The binder covers a mostly helical patch on the DNA-binding transcriptional regulator Nlp from Candidatus Accumulibacter, where small alanines and threonines lie among a leucine and several long, positively charged side chains. The binder is a nanobody, numbered sequentially along its chain, as is the target. Nothing here was measured: every structure and outcome is a computed prediction.

Target: MEPADIQCALKKARTSQAEIARKLGVSPTTVTYVVTGKSTSRRIATAIAAATGLTLDVLWPGRYSTPKETA

Starting nanobody: QVQLQESGGGLVQPGGSLTLSCAASGYTSLPLYDGWFRQAPGKENEGVAAINAIVDRITYADSVKGRFTISRDNAKDTVYLRMNSLKPEDTAIYYCASVHIDDYDGRPKTYWGQGTQVTVSS

Structure prediction before any mutation:
Amino acid sequence: MEPADIQCALKKARTSQAEIARKLGVSPTTVTYVVTGKSTSRRIATAIAAATGLTLDVLWPGRYSTPKETA
Amino acid sequence: QVQLQESGGGLVQPGGSLTLSCAASGYTSLPLYDGWFRQAPGKENEGVAAINAIVDRITYADSVKGRFTISRDNAKDTVYLRMNSLKPEDTAIYYCASVHIDDYDGRPKTYWGQGTQVTVSS
Repeated sequence: MEPADIQCALKKARTSQAEIARKLGVSPTTVTYVVTGKSTSRRIATAIAAATGLTLDVLWPGRYSTPKETA
Repeated sequence: QVQLQESGGGLVQPGGSLTLSCAASGYTSLPLYDGWFRQAPGKENEGVAAINAIVDRITYADSVKGRFTISRDNAKDTVYLRMNSLKPEDTAIYYCASVHIDDYDGRPKTYWGQGTQVTVSS
């Protein structure tokens, strides 16, 4: 998904990048970097996936692959 | 390590009400989901109700909609299941579950309680 689509999904879930940052105890800039793909954080990405109801692979294809058979 | 303790189960007449509690204790990380599951004798585990701890979104199984209510007290780290209009088919062991983000690897980890028996006897 494009960053704008991810932001839209968060808005449809009645939350925001700032709210995610607040719940995780991280800066809003840190969350923005993960949304735009400028950095990776499974912790932040997992919270966004939980908030939107989408999978990590839908949100960021290939970035957070955790196949059941691999560590 | 998160520890979950259910309480509030018991024997109740059809049409009656019970409220289950699930208290979280121990070292806790960020909760993602809290939920209630049940298993009746000879049946598979069934999801009953869930709350998304990030956005407070609530989901119910169709069989309990309008009769059961899930809620969370964040100050007490406790999840409740208020069960009204109970039927004999609601008889089961009820388990609470909580999914937390592991602080070390960022992966979700699921924790289960020991279960509490609910019996609806006609």

Each round mutates the parent, the best design so far, and is compared with it. Mutations are always in the binder, whose binding loops are CDR1, CDR2 and CDR3.

## Round 1

Q: Pro108 in CDR3 grazes the target's Thr46. What does P108H do?

A: It is predicted to be deleterious, and the binder cannot be placed reliably. Histidine may be too bulky at this edge of the interface.

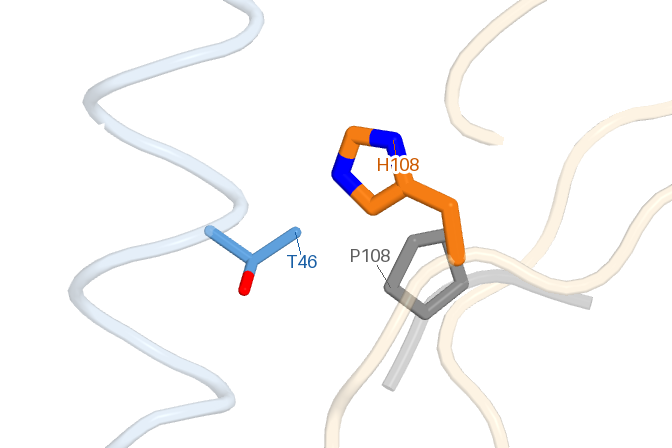
P108H beside Thr46, overlaid on the parent's pose, with the old side chain gray, the new one orange and the target blue. Dashes in these pictures mark polar contacts in a single prediction; some don't hold up in repeat predictions, and the text doesn't count them.

## Round 2

Q: Tyr33 (CDR1) rests on the target's Ala50. Arg57 (CDR2) hydrogen-bonds to the backbone of its Ala51. In CDR3, Asp103 forms a salt bridge with target Arg43, and the Gly106 backbone hydrogen-bonds to Thr46. How do Y33T, R57S, D103R and G106T fare together?

A: The set is predicted to be deleterious, leaving the pose uncertain. Reversing the charge opposite Arg43 is one plausible cause.

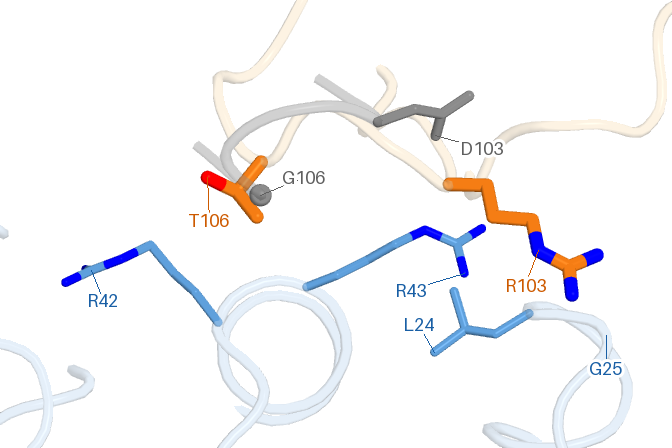
G106T and D103R with target Leu24, Arg42 and Arg43.

## Round 3

Q: Asn52 (CDR2) and Arg57 hydrogen-bond to the target backbone at Ala50 and Ala51, respectively. In CDR3, Asp105 brushes target Arg42, and Arg107 lies against it despite their like charges. What about N52L, R57K, D105V and R107L?

A: The combination is predicted to be deleterious, with no dependable pose. Leucine cannot make Asn52's hydrogen bond, though any of the mutations could contribute.

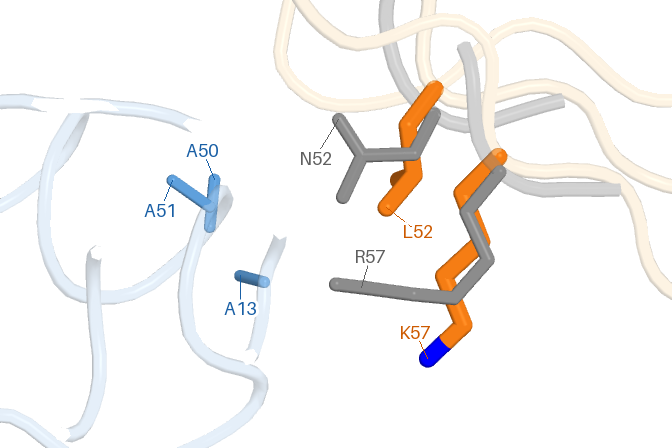
N52L and R57K overlaid on the parent's pose, near target Ala13, Ala50 and Ala51.

## Round 4

Q: N52G removes the side chain that bonds to the target's Ala50 backbone. What follows?

A: This mutation is predicted to be deleterious, and the binder's placement becomes unclear. The asparagine amide probably helps anchor CDR2.

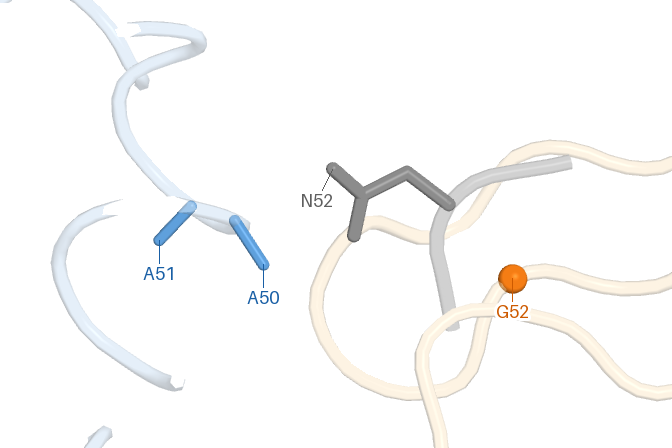
N52G beside target Ala50 and Ala51.

## Round 5

Q: Pro31 in CDR1 has no lasting contact with the target. What is the effect of P31V?

A: P31V is predicted to be beneficial and joins the parent. Val31 makes no lasting contact either. Elsewhere, binder Asp56 gains a salt bridge to target Lys23, while the Ile54 backbone bond to Lys23 and the Asp103 bridge to Arg43 disappear. Replacing a rigid proline may let the loops settle differently.

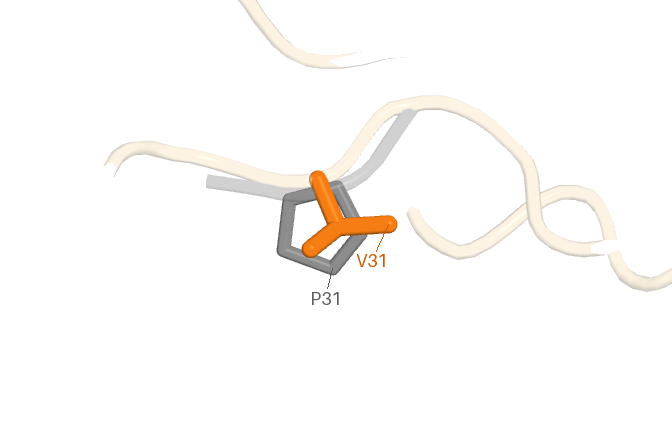
P31V, with no target residue close enough to draw.

## Round 6

Q: Asn52 still bonds to the target's Ala50 backbone. How does the small, polar substitution N52S fare?

A: It is predicted to be strongly deleterious, and no trustworthy pose emerges. Serine can donate a hydrogen bond but may be too short to make this one.

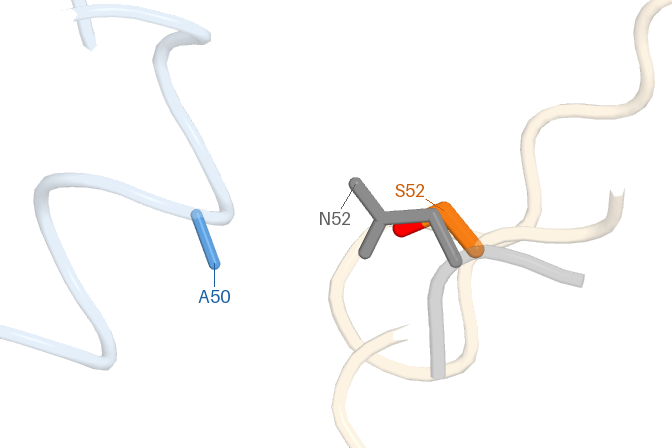
N52S next to target Ala50.

## Round 7

Q: N52F puts an aromatic ring in place of that same hydrogen-bonding amide. What happens?

A: This too is predicted to be strongly deleterious, with the pose unresolved. A nonpolar ring offers the backbone no comparable bond, and its bulk evidently does not compensate.

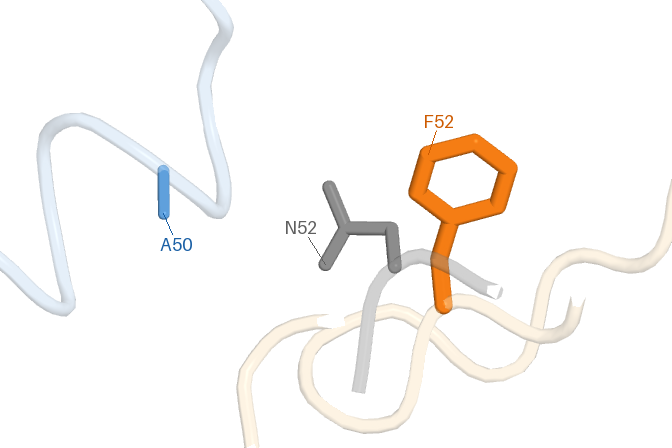
N52F next to target Ala50.

## Round 8

Q: Leu30 in CDR1 nestles against the target's Leu24. What does L30K do?

A: The lysine is predicted to be strongly deleterious, and the binder finds no clear placement. A positive charge probably suits neither the hydrophobic leucine nor its basic neighbours.

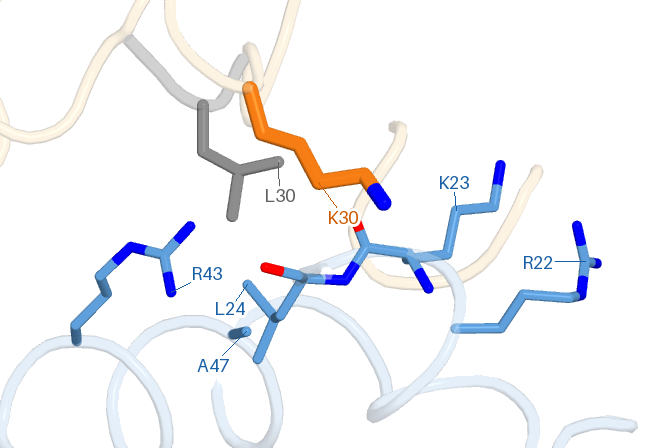
L30K overlaid on the parent's pose, near target Lys23, Leu24 and Arg43.

## Round 9

Q: Arg57 now hydrogen-bonds to the backbone of target Ala13, and Gly106 keeps its backbone bond to Thr46. What comes of R57Y with G106Y?

A: The pair is predicted to be strongly deleterious, without a reliable pose. A large ring may not fit where glycine approaches the helix, although the two effects cannot be separated.

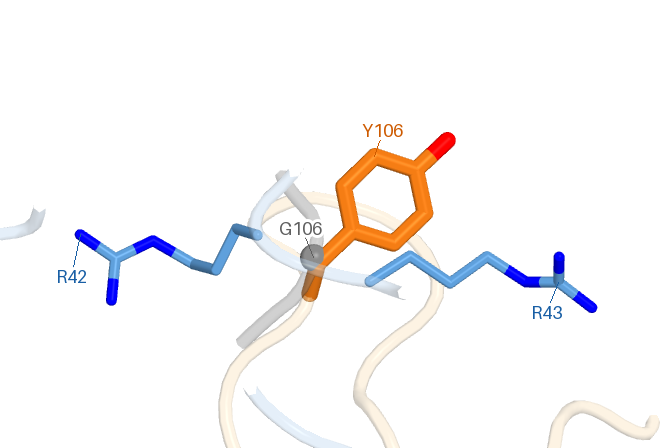
G106Y near target Arg42 and Arg43.

## Round 10

Q: Ile54 in CDR2 sits against target Ala51, and Arg57 bonds to the Ala13 backbone. How do I54M and R57V fare?

A: Together they are predicted to be beneficial, and both are carried forward. Met54 touches target Lys23, Ala47 and Ala51, while Val57 has no persistent contact. The Asp103 bridge to Arg43 returns, and the Asp56 bridge to Lys23 goes. Flexible methionine may fill the space between the helices better, but neither mutation is tested alone.

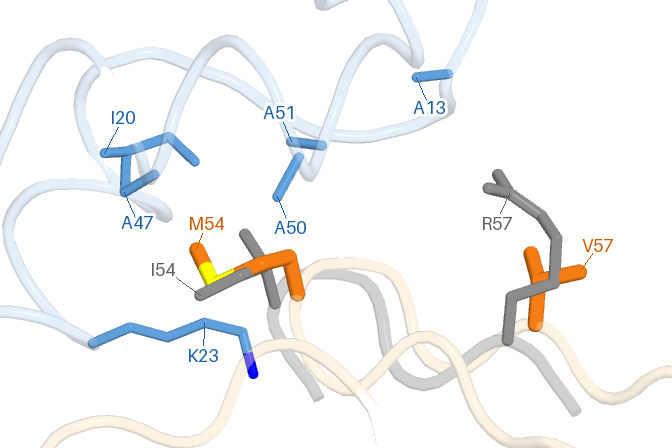
I54M and R57V with target Ala13, Ile20, Lys23, Ala47 and Ala51.

## Round 11

Q: Ile101 in CDR3 contacts the target's Arg43, Thr46 and Ala47. What does its isomer do in I101L?

A: The swap is predicted to be beneficial and enters the parent. Leu101 keeps Arg43 and Thr46 but loses Ala47, so the contacts do not explain the gain. Branching farther from the backbone may ease the fit.

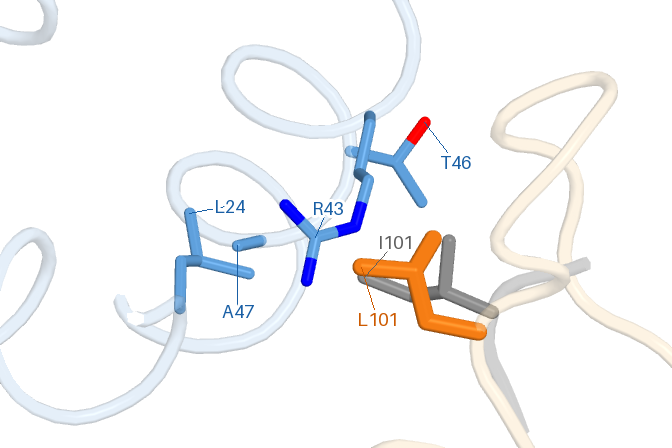
I101L among target Leu24, Arg43, Thr46 and Ala47.

## Round 12

Q: Leu32 (CDR1) leans on target Ala50, and Asn52 bonds to that residue's backbone. Ala53 (CDR2) and Asp105 lightly touch target Lys23 and Arg42, respectively. What about L32I, N52P, A53Y and D105N?

A: This set is predicted to be strongly deleterious, and the pose is in doubt. Proline cannot donate Asn52's hydrogen bond, making it a likely contributor.

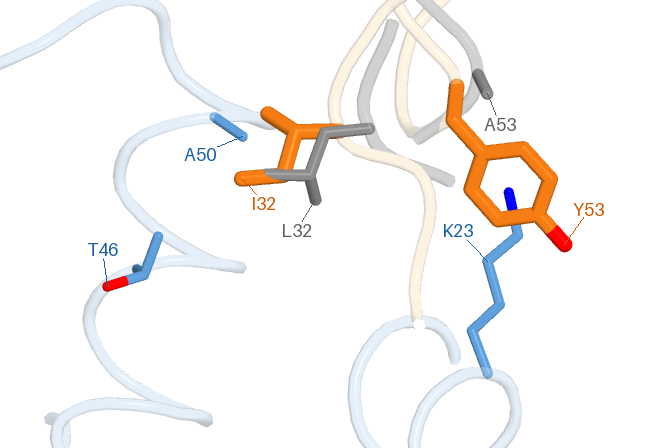
L32I and A53Y with target Lys23, Thr46 and Ala50.

## Round 13

Q: Leu30 now lies against both Lys23 and Leu24 of the target. What is the effect of L30R?

A: Arginine here is predicted to be strongly deleterious. It still touches Leu24 and hydrogen-bonds to the Lys23 backbone, and binder Asp56 regains its bridge to Lys23. However, Arg30 also comes close to target Arg43, and repulsion may outweigh the added bonds.

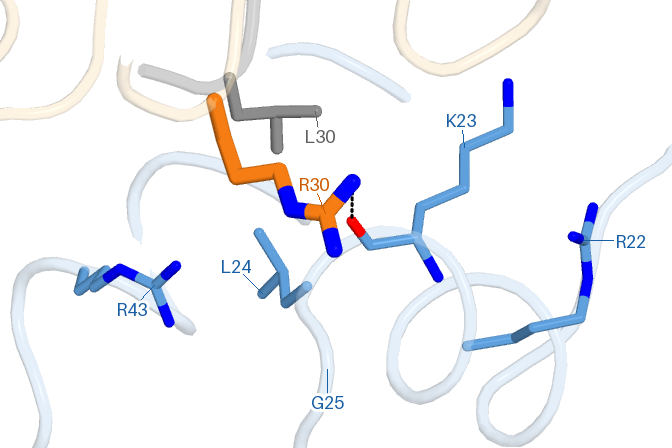
L30R near target Lys23, Leu24 and Arg43.

## Round 14

Q: Leu30 meets target Lys23 and Leu24, Tyr33 meets Ala50, Gly106 bonds to Thr46, and Arg107 flanks Arg42. How do L30H, Y33W, G106E and R107K fare?

A: They are predicted to be strongly deleterious as a group, and no convincing pose remains. Three contact residues grow larger at once, so crowding is possible.

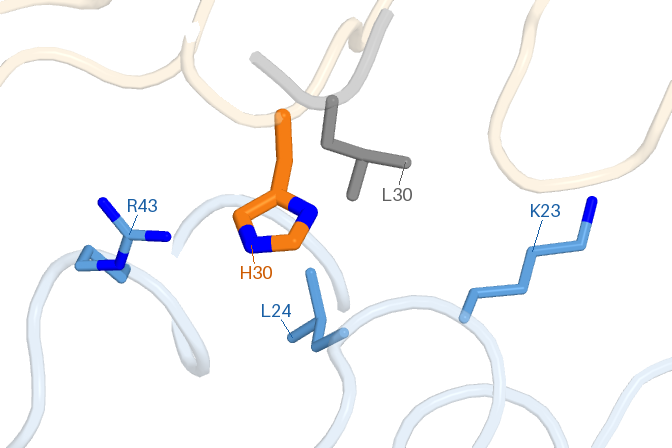
L30H with target Lys23, Leu24 and Arg43.

## Round 15

Q: Val55 in CDR2 contacts target Thr15 and Ala51, while Asn52, Gly106 and Arg107 engage Ala50, Thr46 and Arg42, respectively. What follows from N52E, V55F, G106L and R107P?

A: The result is predicted to be strongly deleterious, with the binder's position unsettled. Glutamate lacks asparagine's hydrogen-bond donor, but no single cause can be identified.

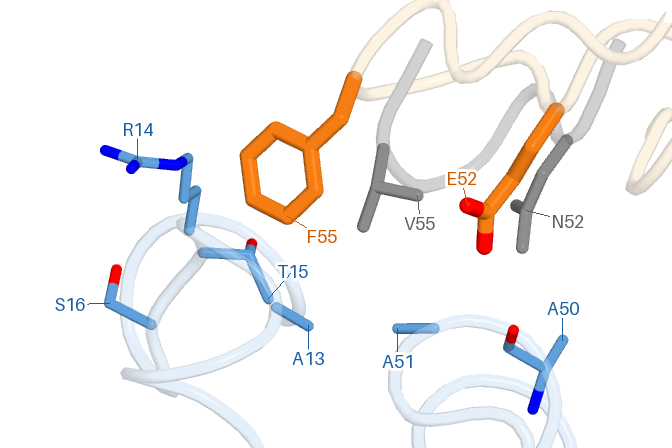
V55F and N52E overlaid on the parent's pose, near target Thr15, Ala50 and Ala51.

## Round 16

Q: Gly106 bonds through its backbone to target Thr46, and Arg107 lies along Arg42. What do G106D and R107K do?

A: This pair is predicted to be strongly deleterious. Asp106 touches Arg42 and forms a salt bridge with it, but the Thr46 bond is gone and Lys107 makes no consistent contact. The new charge pair apparently cannot offset those losses.

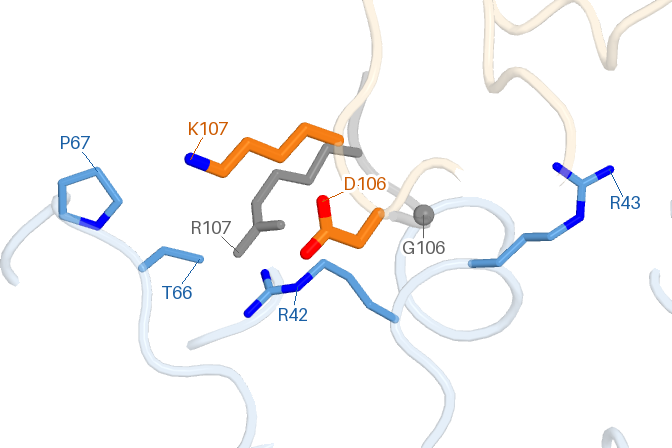
G106D and R107K with target Arg42, Arg43, Thr66 and Pro67.

## Round 17

Q: Asn52 bonds to the target's Ala50 backbone, and Arg107 sits beside the like-charged Arg42. How do N52D and R107Y fare?

A: The two are predicted to be strongly deleterious together. Tyr107 rests against target Arg42 and Lys68, while Asp52 only skims Ala50 and Ala51. Aspartate has asparagine's shape but cannot donate to a backbone carbonyl, which may explain the loss.

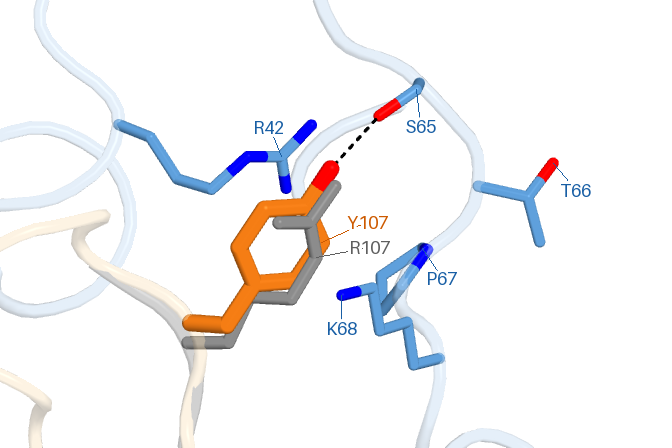
R107Y near target Arg42, Pro67 and Lys68.

## Round 18

Q: Tyr33 rests on target Ala50, Ala53 brushes Lys23, Val57 has no regular contact, and Pro108 grazes Thr46. What about Y33F, A53N, V57R and P108A?

A: The set is predicted to be beneficial and becomes the parent. Phe33 keeps the Ala50 contact, and the Asn53 backbone hydrogen-bonds to Lys23. Arg57 and Ala108 just reach Ala13 and Thr46, respectively, while binder Leu30 loses contact with Leu24. The backbone bond may help, but no mutation can be credited individually.

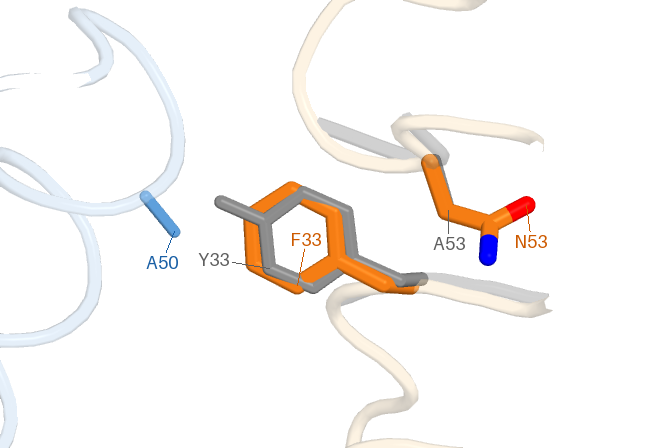
Y33F and A53N with target Ala50.

## Round 19

Q: With Gly106 still bonded to target Thr46, what does G106D do alone?

A: It is predicted to be deleterious. Asp106 keeps the backbone bond, touches Arg42 and Arg43, and forms a salt bridge with Arg43, so the contacts do not account for the decline. The loop may need glycine's conformational freedom.

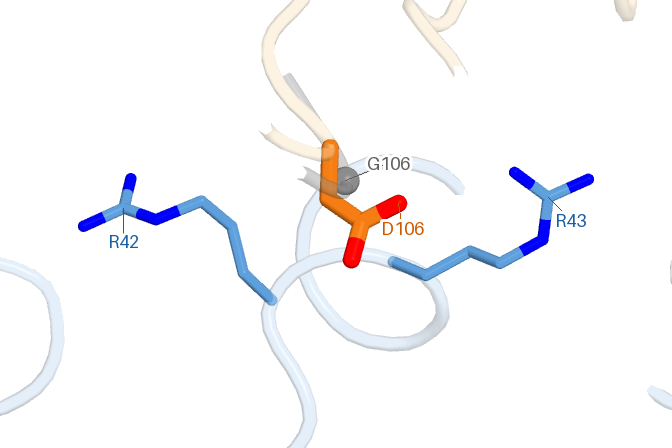
G106D beside target Arg42 and Arg43.

## What the target wants

The best design comes from round 18. It is predicted to be far better than the start, and its interface is modelled with confidence. It carries P31V, Y33F, A53N, I54M, I101L and P108A, with position 57 back at arginine.

Final nanobody: QVQLQESGGGLVQPGGSLTLSCAASGYTSLVLFDGWFRQAPGKENEGVAAINNMVDRITYADSVKGRFTISRDNAKDTVYLRMNSLKPEDTAIYYCASVHLDDYDGRAKTYWGQGTQVTVSS

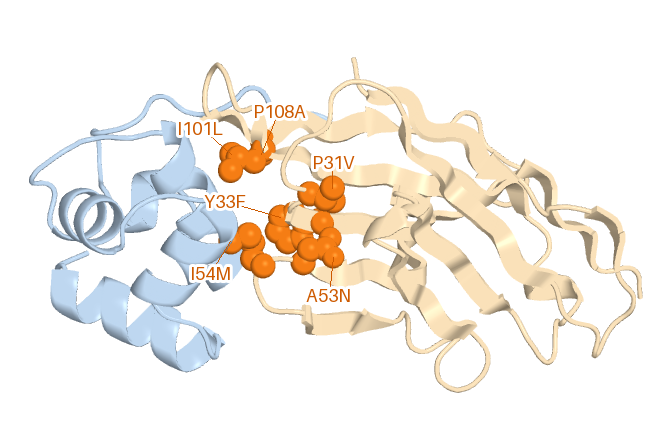
The final complex, with the target pale blue, the binder pale orange and side chains that differ from the start as orange spheres.

The predictions favor nonpolar side chains over the target's small residues: Leu32 and Phe33 on Ala50, Met54 on Ala51 and the stem of Lys23, Val55 on Thr15 and Ala51, and Leu101 on Thr46 and the stem of Arg43. Just off the interface, they prefer valine to proline at binder position 31.

Among the polar contacts, they most clearly favor Asn52, whose amide bonds to the target's Ala50 backbone; every variant replacing it fares worse. The backbones of binder Asn53 and Gly106 bond to Lys23 and Thr46, and Asp103 pairs with Arg43. Arg107 stays against Arg42 despite their like charges, though it is never mutated alone.

The predictions argue against a positive charge at binder position 30, histidine at 108, and replacing Gly106, even when the substitute adds a salt bridge.